The target is the divalent-cation tolerance protein CutA from Sphingomonadales.

Target sequence: MSGIALVYTVFPNEESAKAAVKSALHDGFAACANIMAPCTSYYEWQGELQETIEVPVLIKTTSARADKLIERIERMHPYEVPAIVSWPVVRAPAAFARWVNEQTDI

Starting nanobody, numbered sequentially along the chain: QVQLQESGGGLVQAGGSLRLSCAASGTVDSIYYTGWYRQAPGKERELVAGITSRGNTNYADSVKSRFTISRDNAKNTVYLQMNSLKPEDTAVYYCAAYLGEPRSPGYWGQGTQVTVSS

Folding the sequences together gives this model.
Amino acid sequence: MSGIALVYTVFPNEESAKAAVKSALHDGFAACANIMAPCTSYYEWQGELQETIEVPVLIKTTSARADKLIERIERMHPYEVPAIVSWPVVRAPAAFARWVNEQTDI
Amino acid sequence: QVQLQESGGGLVQAGGSLRLSCAASGTVDSIYYTGWYRQAPGKERELVAGITSRGNTNYADSVKSRFTISRDNAKNTVYLQMNSLKPEDTAVYYCAAYLGEPRSPGYWGQGTQVTVSS
């Protein structure tokens, strides 16, 4: 394990995604993030298939900071039950893993 | 179905204060999150502040300590108290609401102009 974790979520708009990412980076809960191109999302709600446009965000942090990052993203999220998930990173170049630790060691 | 009406915008001198209101009607009990957003001329729209139905708040760094978001459940209204206003706060201010469901569509108001003169 590289000691790095990814956190993934989707936002209803870019403005909310940017606000959450900037807040997390400012407070050292994350090292960097990608706000991706909008995607089409499908899900069932109350028996009906829904289709909507969402903004995916992938955030790089450490395993030690992942819970704090998730808490921050959840607090800033416009959805009551946002899809926020995390993966451990099995492998990364040592220099990148070190850089991520340095950005989140506050 | 939720409808939002902003009010309280206007012209104010730098250092002054304004209170914006976002009044909700329709299925207001379903609202989970209300956010204030702003767009200045030539700029991208940005989140200013948000509040959940549980009272959790968040703020953009540029307005922290100067702006306060609050909610009056009896009136189904969310307020943005803006103190120590600067010319840089000049923008159209929009409110938006998201319902308590996994992926709520956003319901947006039409916006209210705030102009801060030197």

No binding experiments back what follows; the structures and outcomes are all computed predictions.

## Mutant 1: Y98R+R103L

This pair is predicted to be strongly deleterious. In the starting nanobody, CDR3 residue Tyr98 rests against the target's Pro12 and Pro78 and hydrogen-bonds to Asn13. Arg103, in the same loop, lies along the target's Tyr43, Glu54 and Tyr79, with a backbone hydrogen bond to Tyr43 and a salt bridge to Glu54. The mutant cannot be placed reliably. Losing either the ring or the salt bridge could contribute.

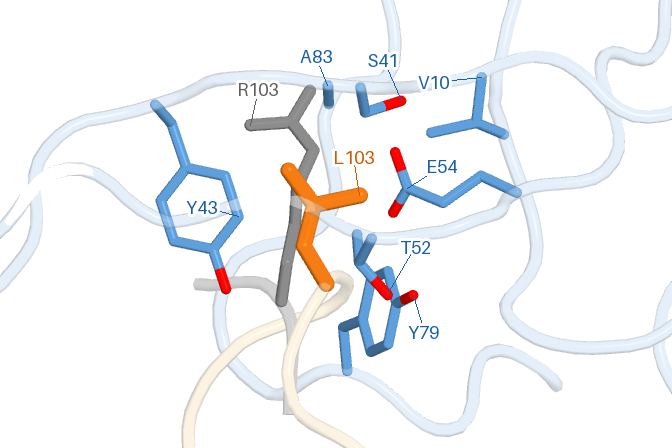
R103L laid onto the earlier pose near the target's Tyr43, Glu54 and Tyr79, with the old side chain gray, the new one orange and target residues blue. Here and below, any dashes link polar atoms that lie close in one sampled model; a bond that most other predictions lack is treated as absent in the text.

## Mutant 2: Y98F+E101V

The mutant is predicted to bind far worse, and its position on CutA is uncertain. Phenylalanine keeps the ring at 98 but lacks the hydroxyl that probably bonds to the target's Asn13. Valine cannot offer the side-chain hydrogen bonding of Glu101, a CDR3 residue that both touches and bonds to the target's Trp45. Polar contacts may matter here, though the two effects cannot be separated.

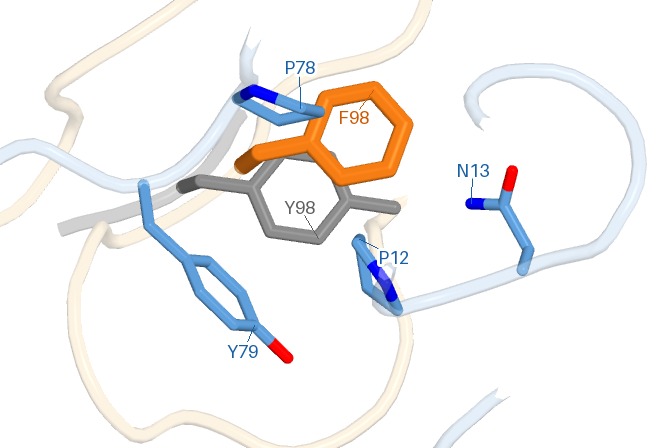
Y98F beside the target's Pro12, Asn13, Pro78 and Tyr79.

## Mutant 3: R103F+S104F

These mutations are expected to hurt badly. The binder's Arg103 gives up the charge that pairs with the target's Glu54, while Ser104, which only grazes the target's Tyr79, becomes much larger. No dependable complex emerges. Adjacent phenyl rings might crowd the interface or reshape CDR3.

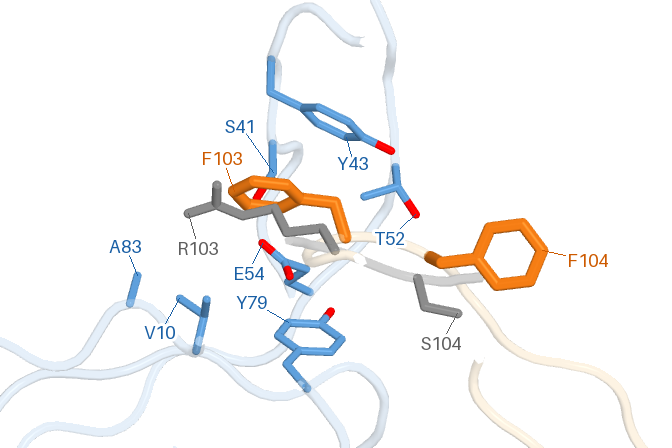
R103F+S104F near the target's Tyr43, Glu54 and Tyr79.

## Mutant 4: N58Y+R103I

This combination is predicted to be neutral, so the start remains the working design. In CDR2, Asn58 touches the target's Met76, and tyrosine reaches Ala19 as well. Ile103 stays against the target's Tyr43, Glu54 and Tyr79, without the salt bridge or backbone hydrogen bond. The binder's Arg54 also settles closer against the target's Glu80.

The salt bridge at 103 therefore looks dispensable in at least this setting. Isoleucine may supply enough nonpolar contact, or Tyr58 may offset a loss.

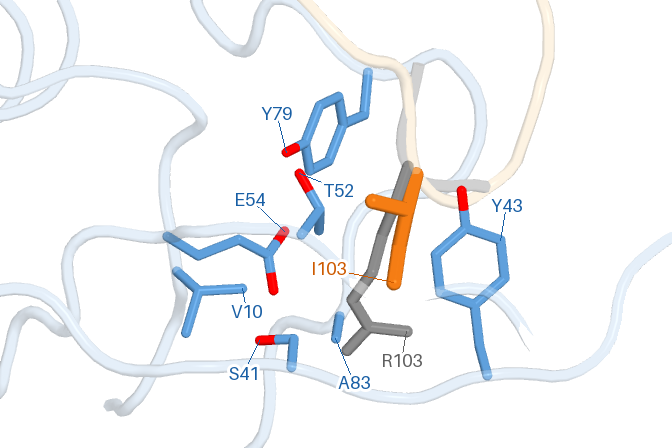
R103I beside the target's Tyr43, Glu54 and Tyr79.

## Mutant 5: Y33E+S104M

The pair is predicted to be highly deleterious. Tyr33 in CDR1 normally sits against the target's Pro78, and aromatic rings make good partners for proline. Glutamate replaces that surface with a charge, while methionine adds bulk where Ser104 skims the target's Tyr79. With no trustworthy model of the complex, the lost ring is only a plausible cause.

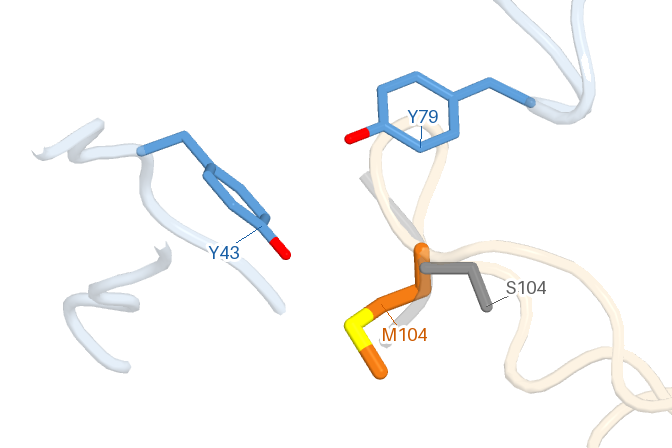
S104M near the target's Tyr43 and Tyr79.

## Mutant 6: Y33Q+R103K

This mutant is predicted to bind much worse, with no clear binding mode. Lysine retains the positive charge facing the target's Glu54, though it lacks arginine's flat guanidinium group. Glutamine removes the ring over the target's Pro78 without adding a charge. Since isoleucine was tolerated at 103 in mutant 4, suspicion leans toward the loss of the binder's Tyr33.

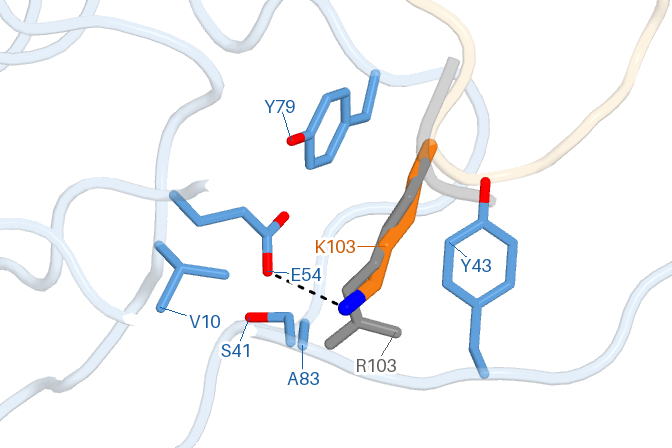
R103K near the target's Tyr43, Glu54 and Tyr79.

## Mutant 7: T52N+R54H

These CDR2 mutations are predicted to be beneficial, and the mutant becomes the working design. Thr52 has no stable partner, whereas Asn52 brushes the target's Arg75. The binder's Arg54 had a salt bridge to the target's Glu80, but His54 makes no lasting contact. Nearby, the binder's Asn56 now lies against Arg75.

The design improves despite giving up a salt bridge. Removing a positive charge may help the loop approach Arg75, although neither mutation is tested alone.

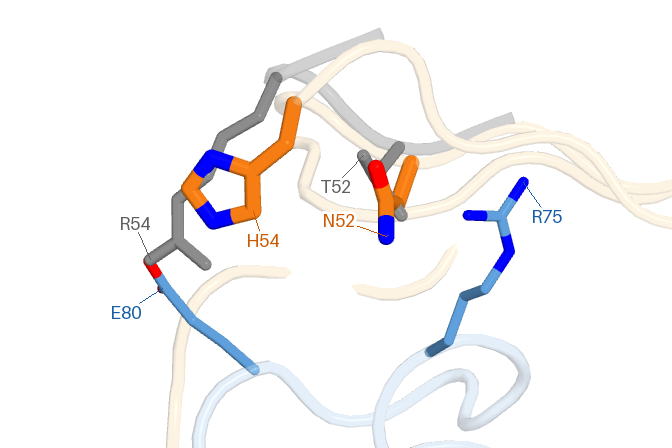
T52N+R54H with the target's Arg75 and Glu80.

## Mutant 8: N56S+G106A

The pair is expected to hurt and is not kept. Serine is shorter than the binder's Asn56 and hardly reaches the target's Arg75. In CDR3, Gly106 had no steady partner, and alanine adds only a faint touch on the target's Asn13.

The binder's Pro102 gains contact with the target's Tyr43, but the framework loses the hydrogen bond from Tyr37 to the target's Ser16 and the contact of Leu47 with Glu15. This suggests that the whole nanobody sits a little differently.

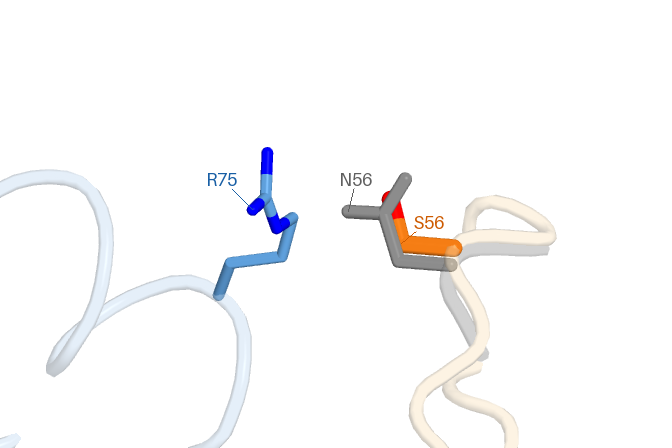
N56S beside the target's Arg75.

## Mutant 9: N56D+E101R

This mutant is predicted to bind better and takes over as the working design. Aspartate is about the size of the binder's Asn56, so it keeps the contact with the target's Arg75 while its charge adds a salt bridge. Arg101 loses the hydrogen bond that glutamate made to the target's Trp45 but still lies against that residue, and arginine is generally well suited to an indole ring. The binder's Tyr33 also picks up the target's His77. Either mutation could be behind the gain.

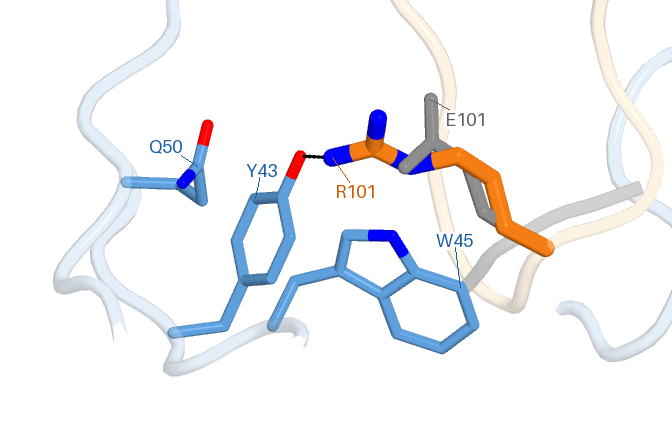
E101R near the target's Tyr43, Trp45 and Gln50.

## Mutant 10: D29S+D56N

The change is predicted to be neutral, and the working design stands. Position 29 in CDR1 has no persistent target contact as aspartate or serine. Asn56 still touches the target's Arg75 but gives up the salt bridge, and the binder's Tyr33 lets go of the target's His77.

Unless D29S hides a cost, the charge at 56 adds little. That hints that E101R supplied much of the previous gain.

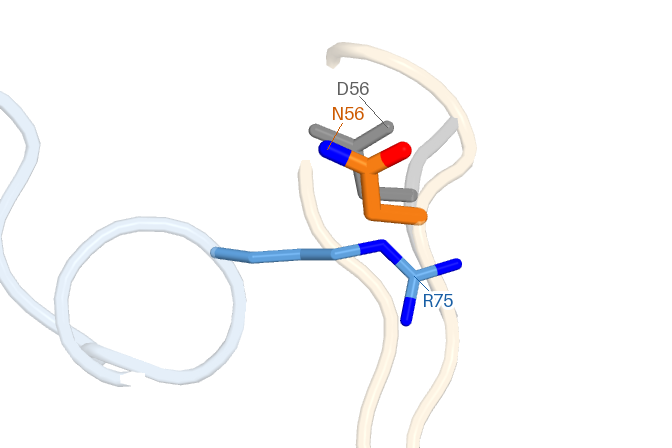
D56N beside the target's Arg75.

## Mutant 11: Y33E+R103Q

Together these are expected to hurt severely, and the complex is no longer well defined. Glutamate removes the ring that the working design holds against the target's His77 and Pro78. Glutamine cannot reproduce the salt bridge from the binder's Arg103 to the target's Glu54, and offers less surface to Tyr43 and Tyr79. Tyr33 is again implicated, though never on its own.

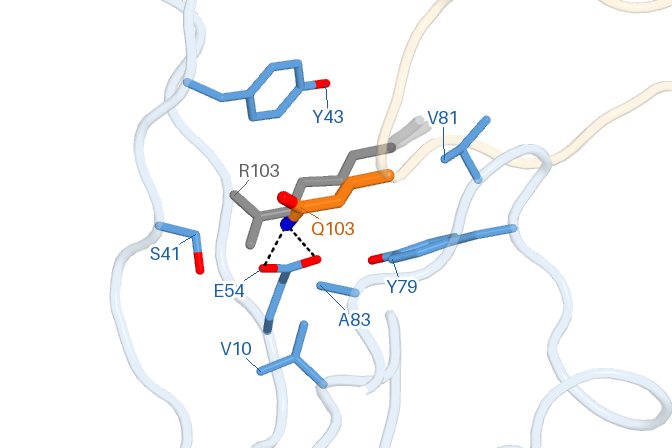
R103Q near the target's Tyr43, Glu54 and Tyr79.

## Mutant 12: P102F

This mutation is predicted to make no real difference and is not carried forward. Pro102 in CDR3 touches the target's Trp45, whereas phenylalanine meets Tyr43 and Val81 instead. It appears to be an even trade of nonpolar contacts, so the loop does not seem to require proline here.

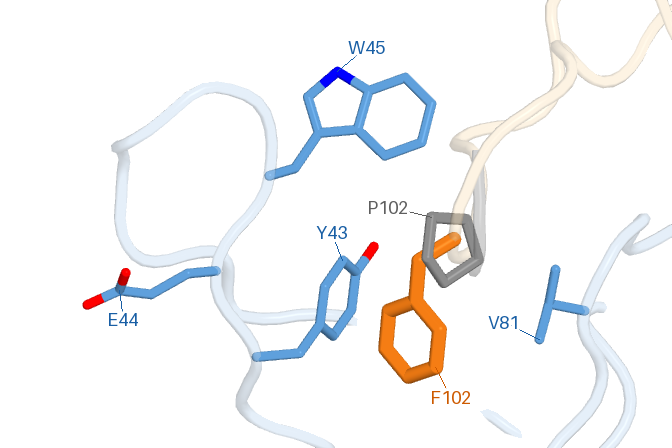
P102F among the target's Tyr43, Trp45 and Val81.

## Mutant 13: Y32L

Y32L alone is predicted to be strongly deleterious. Tyr32 in CDR1 spans the target's Pro78, Tyr79 and Glu80, and with leucine there the nanobody finds no convincing placement. Because nothing else changes, the loss can be assigned to this position. Hydrophobicity is apparently insufficient, and this target loop probably needs tyrosine's broad ring, its hydroxyl, or both.

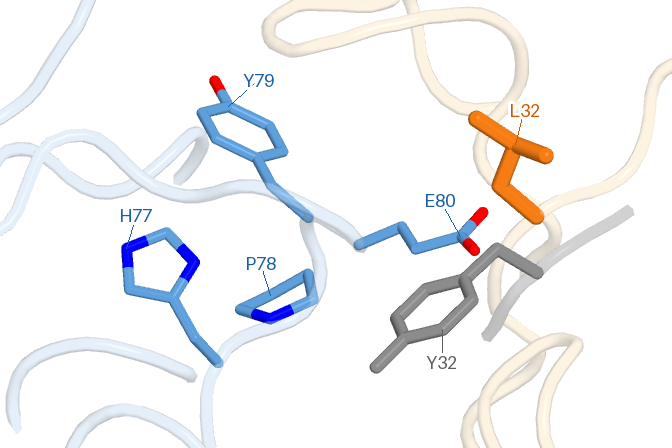
Y32L beside the target's Pro78, Tyr79 and Glu80.

## Mutant 14: Y98G+P102R

The mutant is predicted to bind far worse, with no reliable bound arrangement. Glycine removes the whole side chain that meets the target's Pro12, Asn13 and Pro78. Arginine replaces the proline against the target's Trp45 and puts a charge between the binder's Arg101 and Arg103. Position 102 accepted phenylalanine, which makes Tyr98 the likelier culprit, but a run of arginines could carry its own cost.

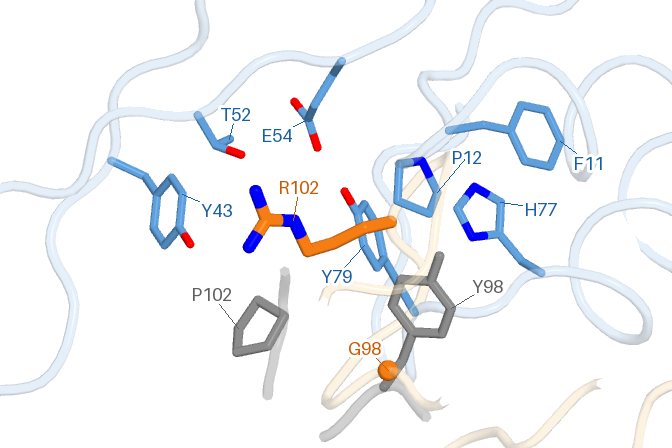
Y98G+P102R laid onto the earlier pose, near the target's Pro12, Tyr43, His77 and Tyr79.

## Mutant 15: N58F+R101D

This pair is predicted to be deleterious and is dropped. Phe58 extends from the target's Met76 to Ala19 and Ser23. Asp101, however, leaves the target's Trp45 and only skims Tyr43 and Tyr79. The binder's Pro102 also loses Trp45, and Arg103 loses both Tyr79 and its salt bridge to Glu54.

There are gains: the binder's Asp61 touches and hydrogen-bonds to the target's His26, and Gly100 forms a backbone-to-backbone bond with Glu80. They do not seem to repay the disruption of CDR3. Aspartate may be too short to cover Trp45 as glutamate and arginine do.

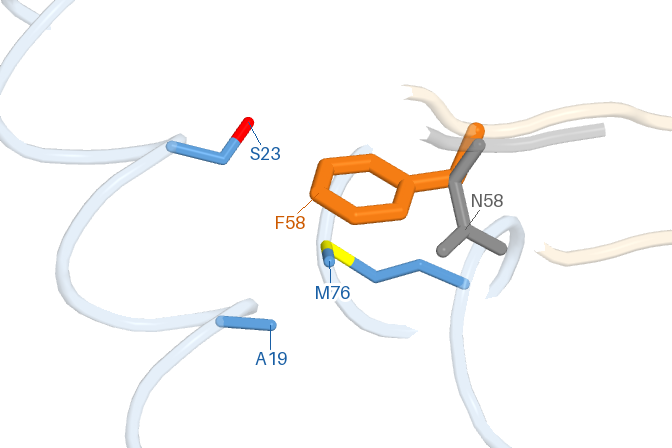
N58F near the target's Ala19, Ser23 and Met76.

## Mutant 16: V28T

This mutation is expected to help, and it joins the working design. Neither valine nor threonine at this CDR1 position holds a contact with CutA. Elsewhere, the binder's Arg101 gains a backbone hydrogen bond to the target's Glu80, while Tyr33 loses His77. The effect is presumably indirect, perhaps through loop shape, and the contacts do not really explain it.

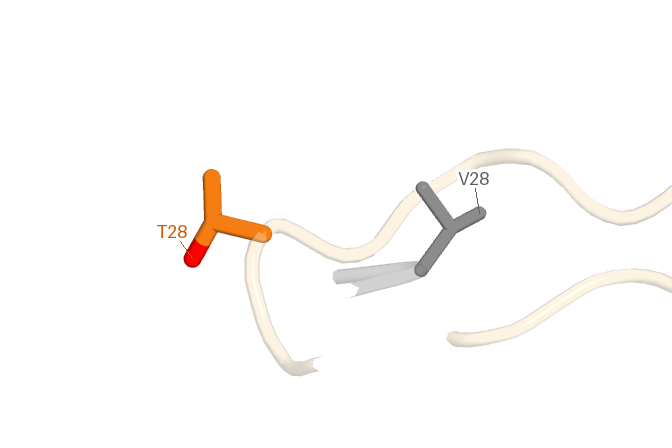
V28T with the old binder laid onto the new pose, where no target residue is close enough to be drawn.

## Mutant 17: Y32N+Y33I

These mutations are predicted to be severely deleterious. The binder loses both the Tyr32 ring along the target's Pro78, Tyr79 and Glu80 and the Tyr33 ring on Pro78, and its placement becomes uncertain. A small amide and a branched aliphatic group probably cannot replace those flat surfaces. Given mutant 13, the change at 32 could be enough to explain it.

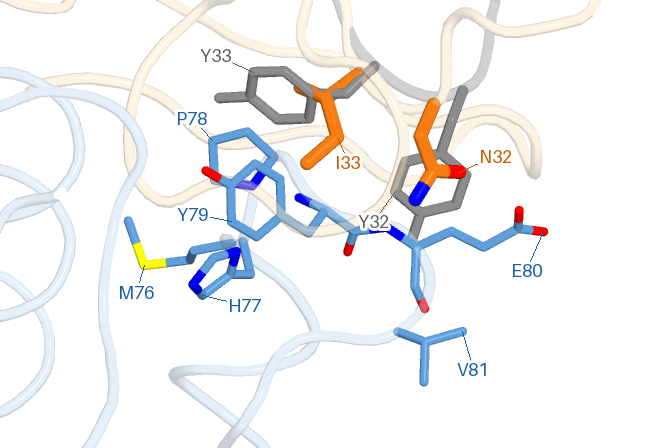
Y32N+Y33I laid onto the earlier pose, beside the target's His77, Pro78, Tyr79 and Glu80.

## What CutA wants from a binder

The best design is mutant 16, which carries V28T+T52N+R54H+N56D+E101R. It is predicted to bind far better than the start, with a confidently modelled interface.

Final sequence: QVQLQESGGGLVQAGGSLRLSCAASGTTDSIYYTGWYRQAPGKERELVAGINSHGDTNYADSVKSRFTISRDNAKNTVYLQMNSLKPEDTAVYYCAAYLGRPRSPGYWGQGTQVTVSS

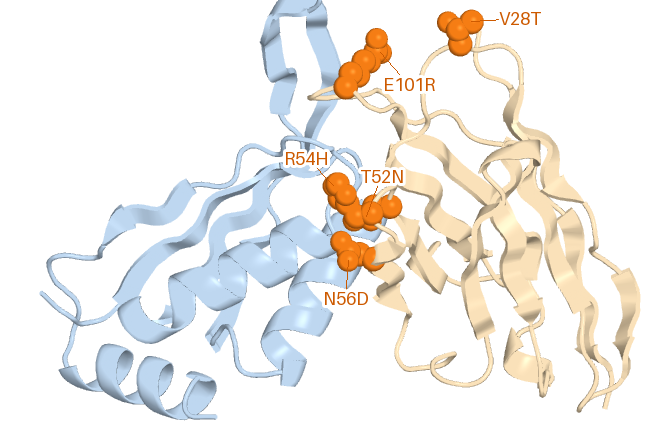
The final complex, with the target pale blue, the binder pale orange and side chains that differ from the start shown as orange spheres.

The predictions favor tyrosines at binder positions 32, 33 and 98, gathered around the target's Pro78 and reaching Pro12, Asn13, Tyr79 and Glu80. Every mutant that replaces one of them fares far worse, though only Tyr32 is tested alone.

In CDR3, they favor a long side chain at 101, preferably arginine, against the target's Trp45, and accept proline or phenylalanine at 102. Arg103 suits the target's Tyr43, Tyr79 and Glu54, although isoleucine is tolerated alongside Tyr58. In CDR2, they favor Asn52 with His54, and aspartate or asparagine at 56 against the target's Arg75. Thr28 is preferred despite making no steady contact.

The framework also contributes, with Tyr37, Glu44, Arg45 and Leu47 meeting the target's Glu15, Ser16, Lys18 and Ala19, but these binder positions are never varied.

Above all, the predictions argue against replacing the three tyrosines around Pro78. On weaker evidence from paired mutations, they also disfavor short side chains at 101, serine at 56 and bulk at 104. Extra contacts or salt bridges do not by themselves mean better predicted binding.